Client: The target is 8-oxo-dGTP diphosphatase, an enzyme that breaks down an oxidized nucleotide. The site combines strands, helices and loops, with both hydrophobic and charged side chains.

The target sequence is: MVLVVAAALYDQQGRVLLAQRPEGKSMAGLWEFPGGKVEAGETPEQALVRELEEELGIRVDENSLKPITFASFGYPDFHLLMPLFGCECWEGDLHPREGQSFAWVSPQDLHTYPAPAADIPLFDVLSGKTSDSE

My starting nanobody is: EVQLVESGGGVVQPGGSLRLSCAASGFTLRDYEQYWYRQAAGIERELIASIDQRGRRWYVDSVKGRFTISRDNSENTMYLQMNSLRAEDTGLYYCAAGIAVGASRPLRLDYWGQGTLVTVSS

Computed backbone of the complex, before any changes:
């Protein structure tokens, strides 16, 4: 079991932040919610607060995080569980600290962005739409 | 031995069609997320199409309606059907397979083909 936390950061217009990693780092060209793995000794909320500071330079009160949904996705060698938390308030100036690009995306437009397979169920919930499947 | 091998590239006139193939060996392709990228001369490699383990597809706007990603699990092969080709579609086309996990620390294995050249010219 791999536990990865993700944040839906909302702006004043109700758009959520997606981040795209530079080519050559991972599955280049995909957009994803900010977040990361939960490390030993952390709660999911603690891990998310740490990851948001590391990636975006913002400080978030863990008590302000609101659970939205989760993705549960099977891979050949492990199973992913990825809780998505809503976040409407933060301190500090949100900026890329890892060379990523940002897009503020209205929920109804989420499926126009290429994303990891595990993020698609999160897009479904936030947009109220379902992507095609086989 | 893990391997992806593209084929089907060539020279084609504008408006023509090509079907690219990407054969996998050493792993089961359907267990992975599957991608096509292209790279024109002097430009960064661009993601153009994807299909996930459940068959959900995505396409970049410049190819929507013209390109179709698909797979044949019995042959462990994925495909890119390219119709209505344009000069700007010229470039090296790569297939890739991997496990993408959202967030800054993805757990993934990236398999890449060596590329097949598509030239669209009259």
């Amino acid at each position: 079991m791999v536990l990865v936390v993700a944040a839906a950061l909302y702006d004043q217009q109700g758009r959520v932040l997606l981040a795209q990693r530079p080519e050559g780092k991972s599955m280049a060209g995909l957009w994803e919610f900010p977040g990361g793995k939960v490390e030993a000794g952390e709660t999911p909320e603690q891990a998310l607060v740490r990851e948001l500071e590391e990636e975006l330079g913002i400080r978030v009160d863990e008590n302000s995080l609101k659970p939205i949904t989760f993705a549960s996705f099977g891979y050949p060698d492990f199973h992913l569980l990825m809780p998505l938390f809503g976040c409407e308030c933060w301190e500090g100036d949100l900026h890329p600290r890892e060379g990523q690009s940002f897009a503020w995306v209205s929920p109804q437009d989420l499926h126009t962005y290429p994303a990891p397979a595990a993020d698609i169920p999160l897009f479904d919930v936030l947009s109220g739409k379902t992507s095609d499947s086989e | 031995e893990v391997q992806l091998v593209e084929s089907g590239g060539g020279v084609v006139q504008p408006g023509g069609s090509l079907r690219l193939s990407c054969a996998a060996s050493g792993f089961t392709l359907r267990d992975y997320e599957q991608y096509w990228y292209r790279q024109a001369a002097g430009i960064e490699r661009e993601l153009i199409a994807s299909i996930d383990q459940r068959g959900r597809r995505w396409y970049v706007d410049s190819v929507k309606g013209r390109f179709t990603i698909s797979r044949d699990n019995s042959e462990n092969t994925m495909y890119l059907q390219m119709n209505s080709l344009r000069a700007e579609d010229t470039g090296l086309y790569y297939c890739a397979a991997g496990i993408a996990v959202g967030a800054s620390r993805p757990l993934r294995l990236d398999y890449w083909g060596q590329g097949t050249l598509v030239t669209v010219s009259s």

Consultant: Both the structures and the binding outcomes drawn from their interfaces are computed, not measured. Numbering runs sequentially along each chain, without an antibody scheme.

Client: What happens with tyrosine in place of Arg56 in CDR2 and asparagine in place of Ser104 in CDR3?

Consultant: Predicted affinity increases, making this the best design so far. Arg56 lies against target Ile120 and Ser133, whereas the tyrosine spreads across His111, Ile120, Ser131 and Asp132. Asn104 gives up serine's hydrogen bonds to target Arg21, Gly35, Glu51 and Glu55. Broader aromatic packing may outweigh that loss, but neither substitution is tested alone.

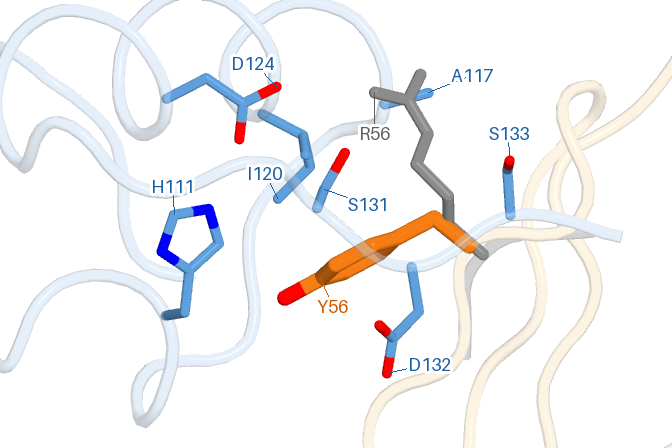
Tyrosine (orange) in place of Arg56 (gray), with target residues including His111, Ile120 and Ser131 in blue. Only one of the repeated predictions is pictured each time, with dashes for its possible hydrogen bonds; the discussion ignores those that don't recur across predictions.

Client: Building on that, what about phenylalanine in place of Tyr35 in CDR1 and methionine in place of Ile99 in CDR3?

Consultant: Predicted binding is about the same, so neither stays. Phe35 keeps target Leu30 and adds Met27, while Met99 keeps target Tyr75 and Phe78 but loses Pro76. Similar hydrophobic side chains seem tolerated.

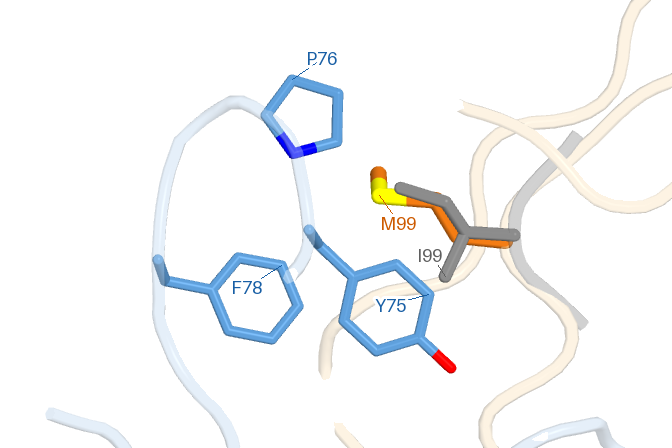
Methionine in place of Ile99, beside target Tyr75, Pro76 and Phe78.

Client: And aspartate in place of Glu33 in CDR1, with valine in place of Ala103 in CDR3?

Consultant: This mutant is expected to hurt greatly and is dropped. Glu33 nestles against target Ala117 and hydrogen-bonds to its backbone; the shorter aspartate hardly reaches it, although binder Arg54 picks up a bond there. Position 103 trades a backbone hydrogen bond to target Arg21 for packing. Either loss could matter.

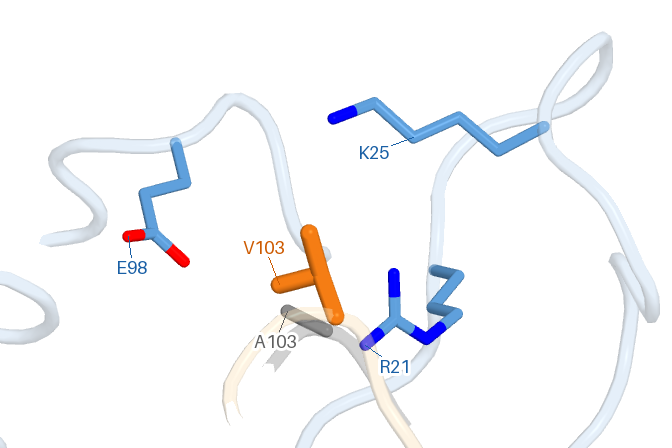
Valine in place of Ala103, near target Arg21, Lys25 and Glu98.

Client: How about asparagine in place of Arg108 in CDR3?

Consultant: It is predicted to boost binding and carries forward. Arginine's salt bridge to target Asp77 gives way to a faint touch on Ser26, and binder Asp31 gains contact with target Pro76. These contacts don't readily explain the improvement.

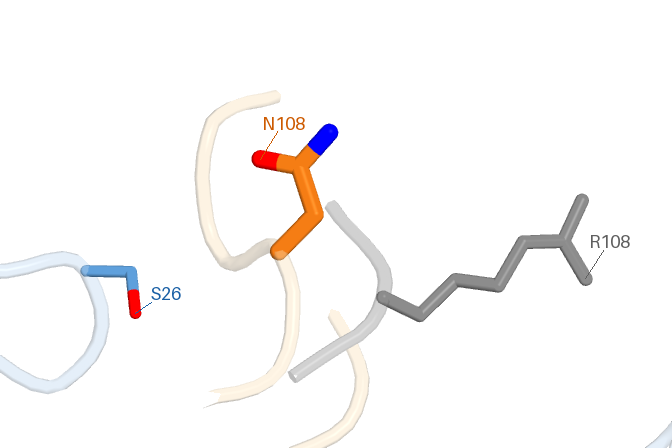
Asparagine in place of Arg108 near target Ser26, with the old binder overlaid on the new pose.

Client: What of proline in place of Ala100 and glutamate in place of Ala103, both in CDR3?

Consultant: The pair is predicted to destabilize the complex, so both alanines stay. Pro100 adds target Leu30 to its contacts with Met27 and Pro116. Glu103 forms a salt bridge with target Lys25 but loses alanine's backbone hydrogen bond to target Glu32 and contact with Gly35, possibly a poor trade.

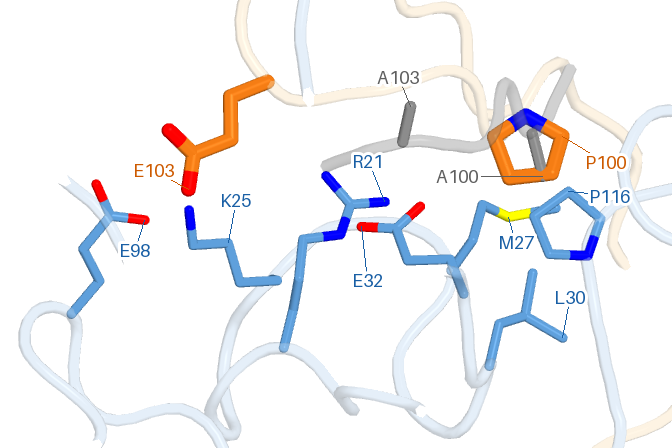
Proline in place of Ala100 and glutamate in place of Ala103, near target Lys25, Met27, Leu30 and Glu32.

Client: And glutamine in place of Pro106 in CDR3?

Consultant: Predicted affinity holds steady, and proline remains. Neither residue contacts the target consistently, which may be why the exchange matters little.

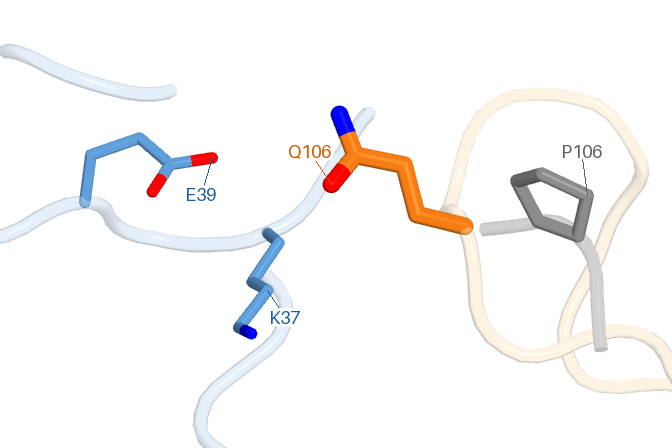
Glutamine in place of Pro106 near target Lys37 and Glu39, with the old binder overlaid on the new pose.

Client: Suppose CDR3 has leucine in place of Ala103 and threonine in place of Arg105?

Consultant: Together they are expected to enhance affinity, giving the best design so far. Leu103 preserves the backbone bond to target Glu32 and rests against Arg21 and Lys25, whose long hydrocarbon stems may suit it. Thr105 only grazes target Val4, where arginine makes firmer contact. Elsewhere, binder Leu107 gains target Val2, and binder Trp112 gains target Met27.

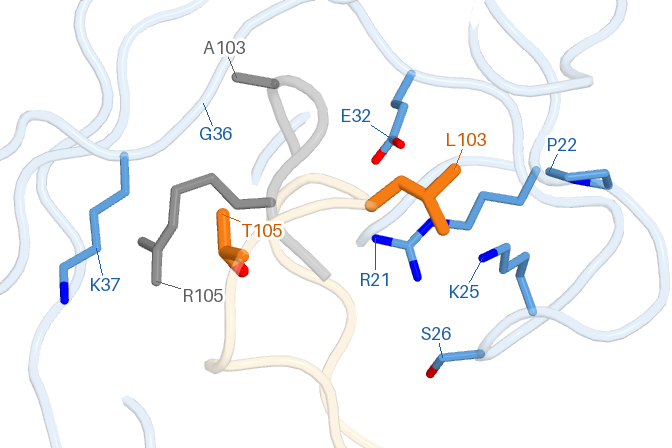
Leucine in place of Ala103 and threonine in place of Arg105 near target Arg21, Lys25 and Lys37, with the old binder overlaid on the new pose.

Client: What about glutamine in place of Arg54, tryptophan in place of Tyr56 and tyrosine in place of Arg57 in CDR2, plus serine in place of Asp110 in CDR3?

Consultant: Expected affinity is essentially unchanged, and none is kept. Gln54 meets target Phe73, and Tyr57 lies along target Asp132 to Glu134. Trp56 adds packing but loses tyrosine's hydrogen bond to the target His111 backbone, while Ser110 withdraws from target Ser26 and Met27. Gains and losses may cancel.

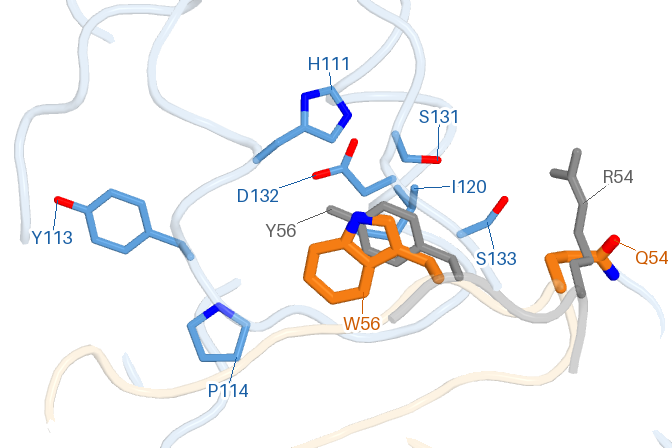
Tryptophan in place of Tyr56 and glutamine in place of Arg54, with target His111, Pro114 and Ile120.

Client: And isoleucine in place of Gln53 in CDR2?

Consultant: Predicted affinity decreases, so glutamine stays. Both sit against target Phe73, leaving the decline unexplained by contacts.

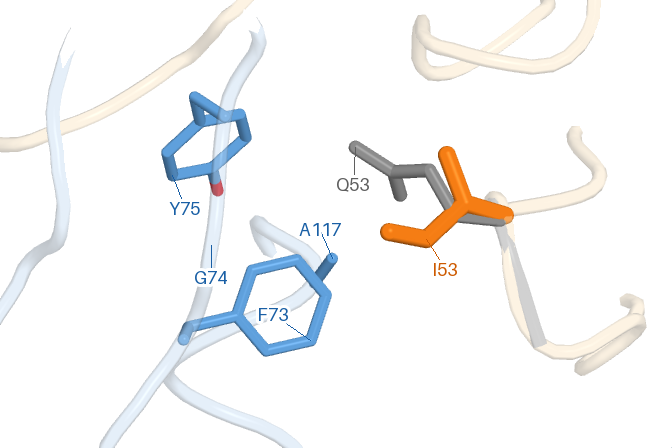
Isoleucine in place of Gln53, near target Phe73 and Tyr75.

Client: How does valine in place of Glu33 fare alongside tyrosine in place of Arg57?

Consultant: That mutant is predicted to diminish binding sharply and is set aside. Valine still touches target Ala117, but its nonpolar side chain cannot reproduce glutamate's hydrogen bonds to that backbone and to target Tyr75. Tyr57 finds no lasting partner. The pose also shifts, with binder Asp52 and Gln53 losing their packing.

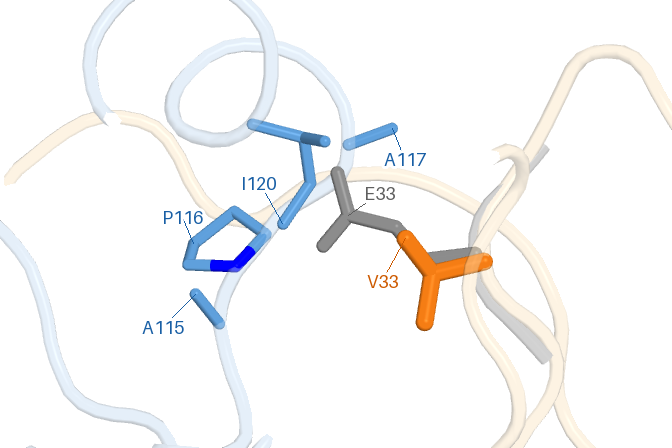
Valine in place of Glu33 near target Pro116 and Ala117, with the old binder overlaid on the new pose.

Client: What about aspartate in place of each of Glu33, Asn104 and Pro106, with proline in place of Gln53?

Consultant: The combination is expected to reduce affinity and isn't adopted. Asp33 keeps the bond to target Ala117 but loses the one to Tyr75, while Pro53 still meets target Phe73. Asp104 and Asp106 form salt bridges with target Lys25 and Lys37, respectively. However, position 104 exchanges a hydrogen bond to target Glu98 for likely repulsion. No single cause is isolated.

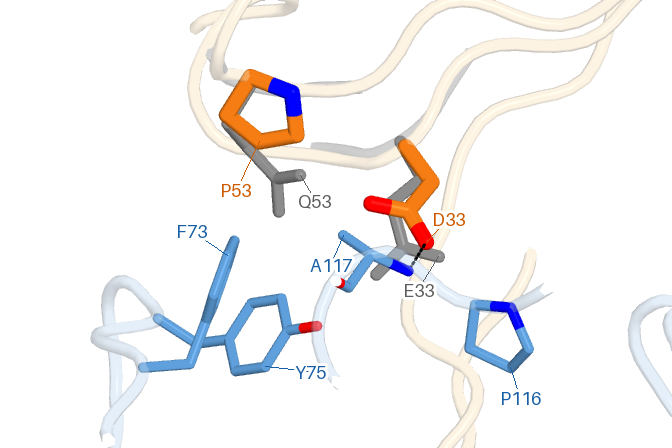
Aspartate in place of Glu33 and proline in place of Gln53, near target Phe73, Tyr75 and Ala117.

Client: Across the CDRs, consider threonine in place of Asp31, asparagine in place of Arg54, alanine in place of Gly102 and valine in place of Thr105.

Consultant: These are expected to hurt, so the best design so far stands. Thr31 loosens the contact with target Pro76, and the other three positions only skim the target before and after. Binder Val101 also loses target Tyr75, and Leu103 loses target Arg21, which may contribute.

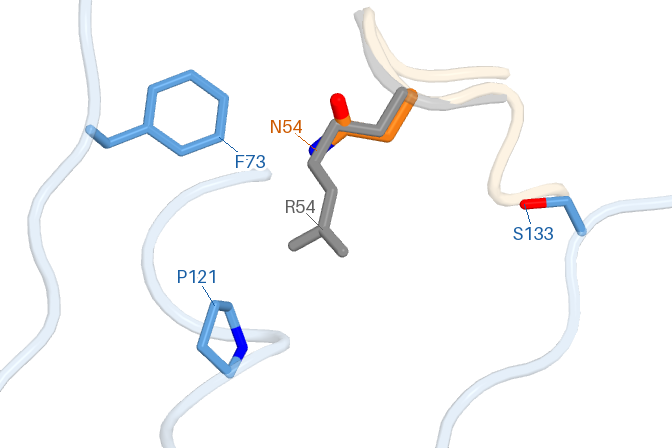
Asparagine in place of Arg54, near target Phe73, Pro121 and Ser133.

Client: Within CDR3, what about alanine in place of Gly98, leucine in place of Gly102, aspartate in place of Pro106 and glutamate in place of Asp110?

Consultant: This set is predicted to stabilize the complex, and all four carry forward. Where the glycines offer little contact, Ala98 meets target Met27 and Leu102 fits against target Val4, Glu32, Gly35 and Met82, plausibly filling empty space. Asp106 turns a glancing contact with target Lys37 into a salt bridge. Glu110 loses target Met27 but hydrogen-bonds to Ser26. Their individual contributions can't be separated.

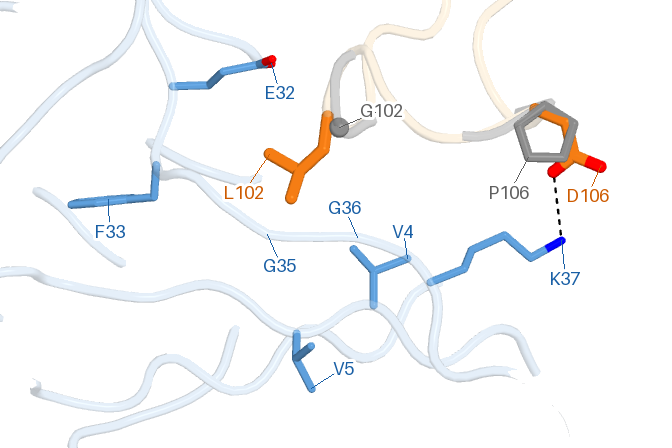
Leucine in place of Gly102 and aspartate in place of Pro106, near target Val4, Glu32, Gly35 and Lys37.

Client: And aspartate in place of both Asn104 and Glu110?

Consultant: Predicted binding stays level, so neither is retained. Asp104 loses hydrogen bonds to target Glu55 and Glu98 and puts a negative charge near the latter. Asp110 keeps the bond to target Ser26 and regains Met27, perhaps compensating.

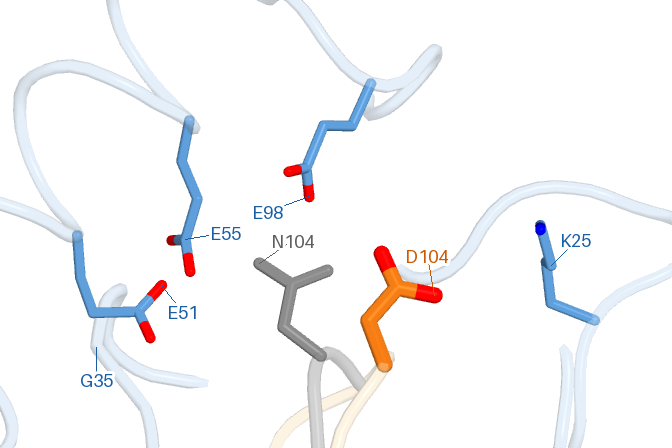
Aspartate in place of Asn104, near target Lys25, Glu55 and Glu98.

Client: What of phenylalanine in place of Tyr35, glutamate in place of Ile99, serine in place of Asp106 and histidine in place of Asn108?

Consultant: Predicted affinity decreases, and the mutant is discarded. Phe35 preserves tyrosine's packing, but Glu99 loses target Phe78 and approaches the like-charged Asp77. Ser106 forfeits the salt bridge to target Lys37, and His108 swaps a hydrogen bond to target Arg21 for contact with Ser26. Poorer charge matching is one plausible cause.

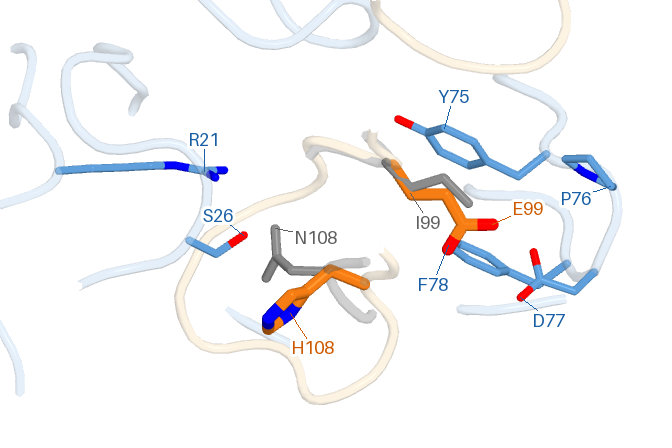
Glutamate in place of Ile99 and histidine in place of Asn108, with target Arg21, Ser26, Asp77 and Phe78.

Client: Which design is best overall?

Consultant: The one carrying Tyr56, Ala98, Leu102, Leu103, Asn104, Thr105, Asp106, Asn108 and Glu110. Its predicted binding is far better than the starting nanobody's, and its interface is modelled with confidence.

Its sequence is: EVQLVESGGGVVQPGGSLRLSCAASGFTLRDYEQYWYRQAAGIERELIASIDQRGYRWYVDSVKGRFTISRDNSENTMYLQMNSLRAEDTGLYYCAAAIAVLLNTDLNLEYWGQGTLVTVSS

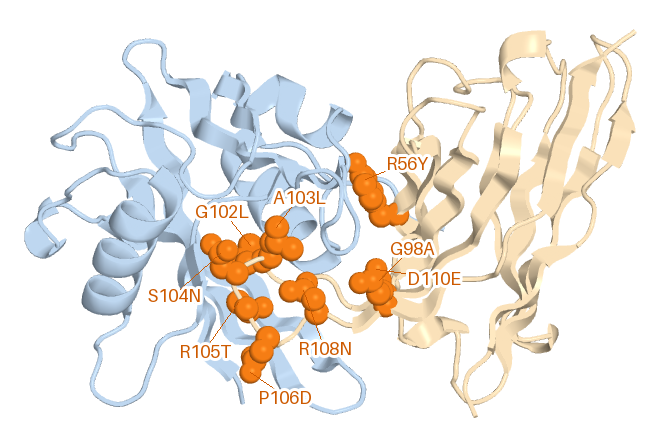
The final complex, with the target pale blue, the binder pale orange and side chains that differ from the start as orange spheres.

Client: So what does this target want from a binder?

Consultant: The predictions favor a CDR3 rich in hydrophobic contacts: Ile99, Val101 and Leu107 around target Tyr75, Phe78 and Leu80, Leu102 against target Val4 and Met82, and Leu103 along target Arg21 and Lys25, its backbone bonded to Glu32. Polar partners complete the loop, with Asp106 facing target Lys37 and asparagine preferred over arginine at 108. Only that last gain comes from a lone substitution.

Outside CDR3, they favor glutamate at binder position 33 reaching the target Ala117 backbone, glutamine over isoleucine at 53, and aromatics at 35, 56 and 58, against target Met27, Ile120 and Pro114, respectively. They argue against shortening Glu33 or putting glutamate at binder position 99 or 103, though those warnings all come from combined substitutions.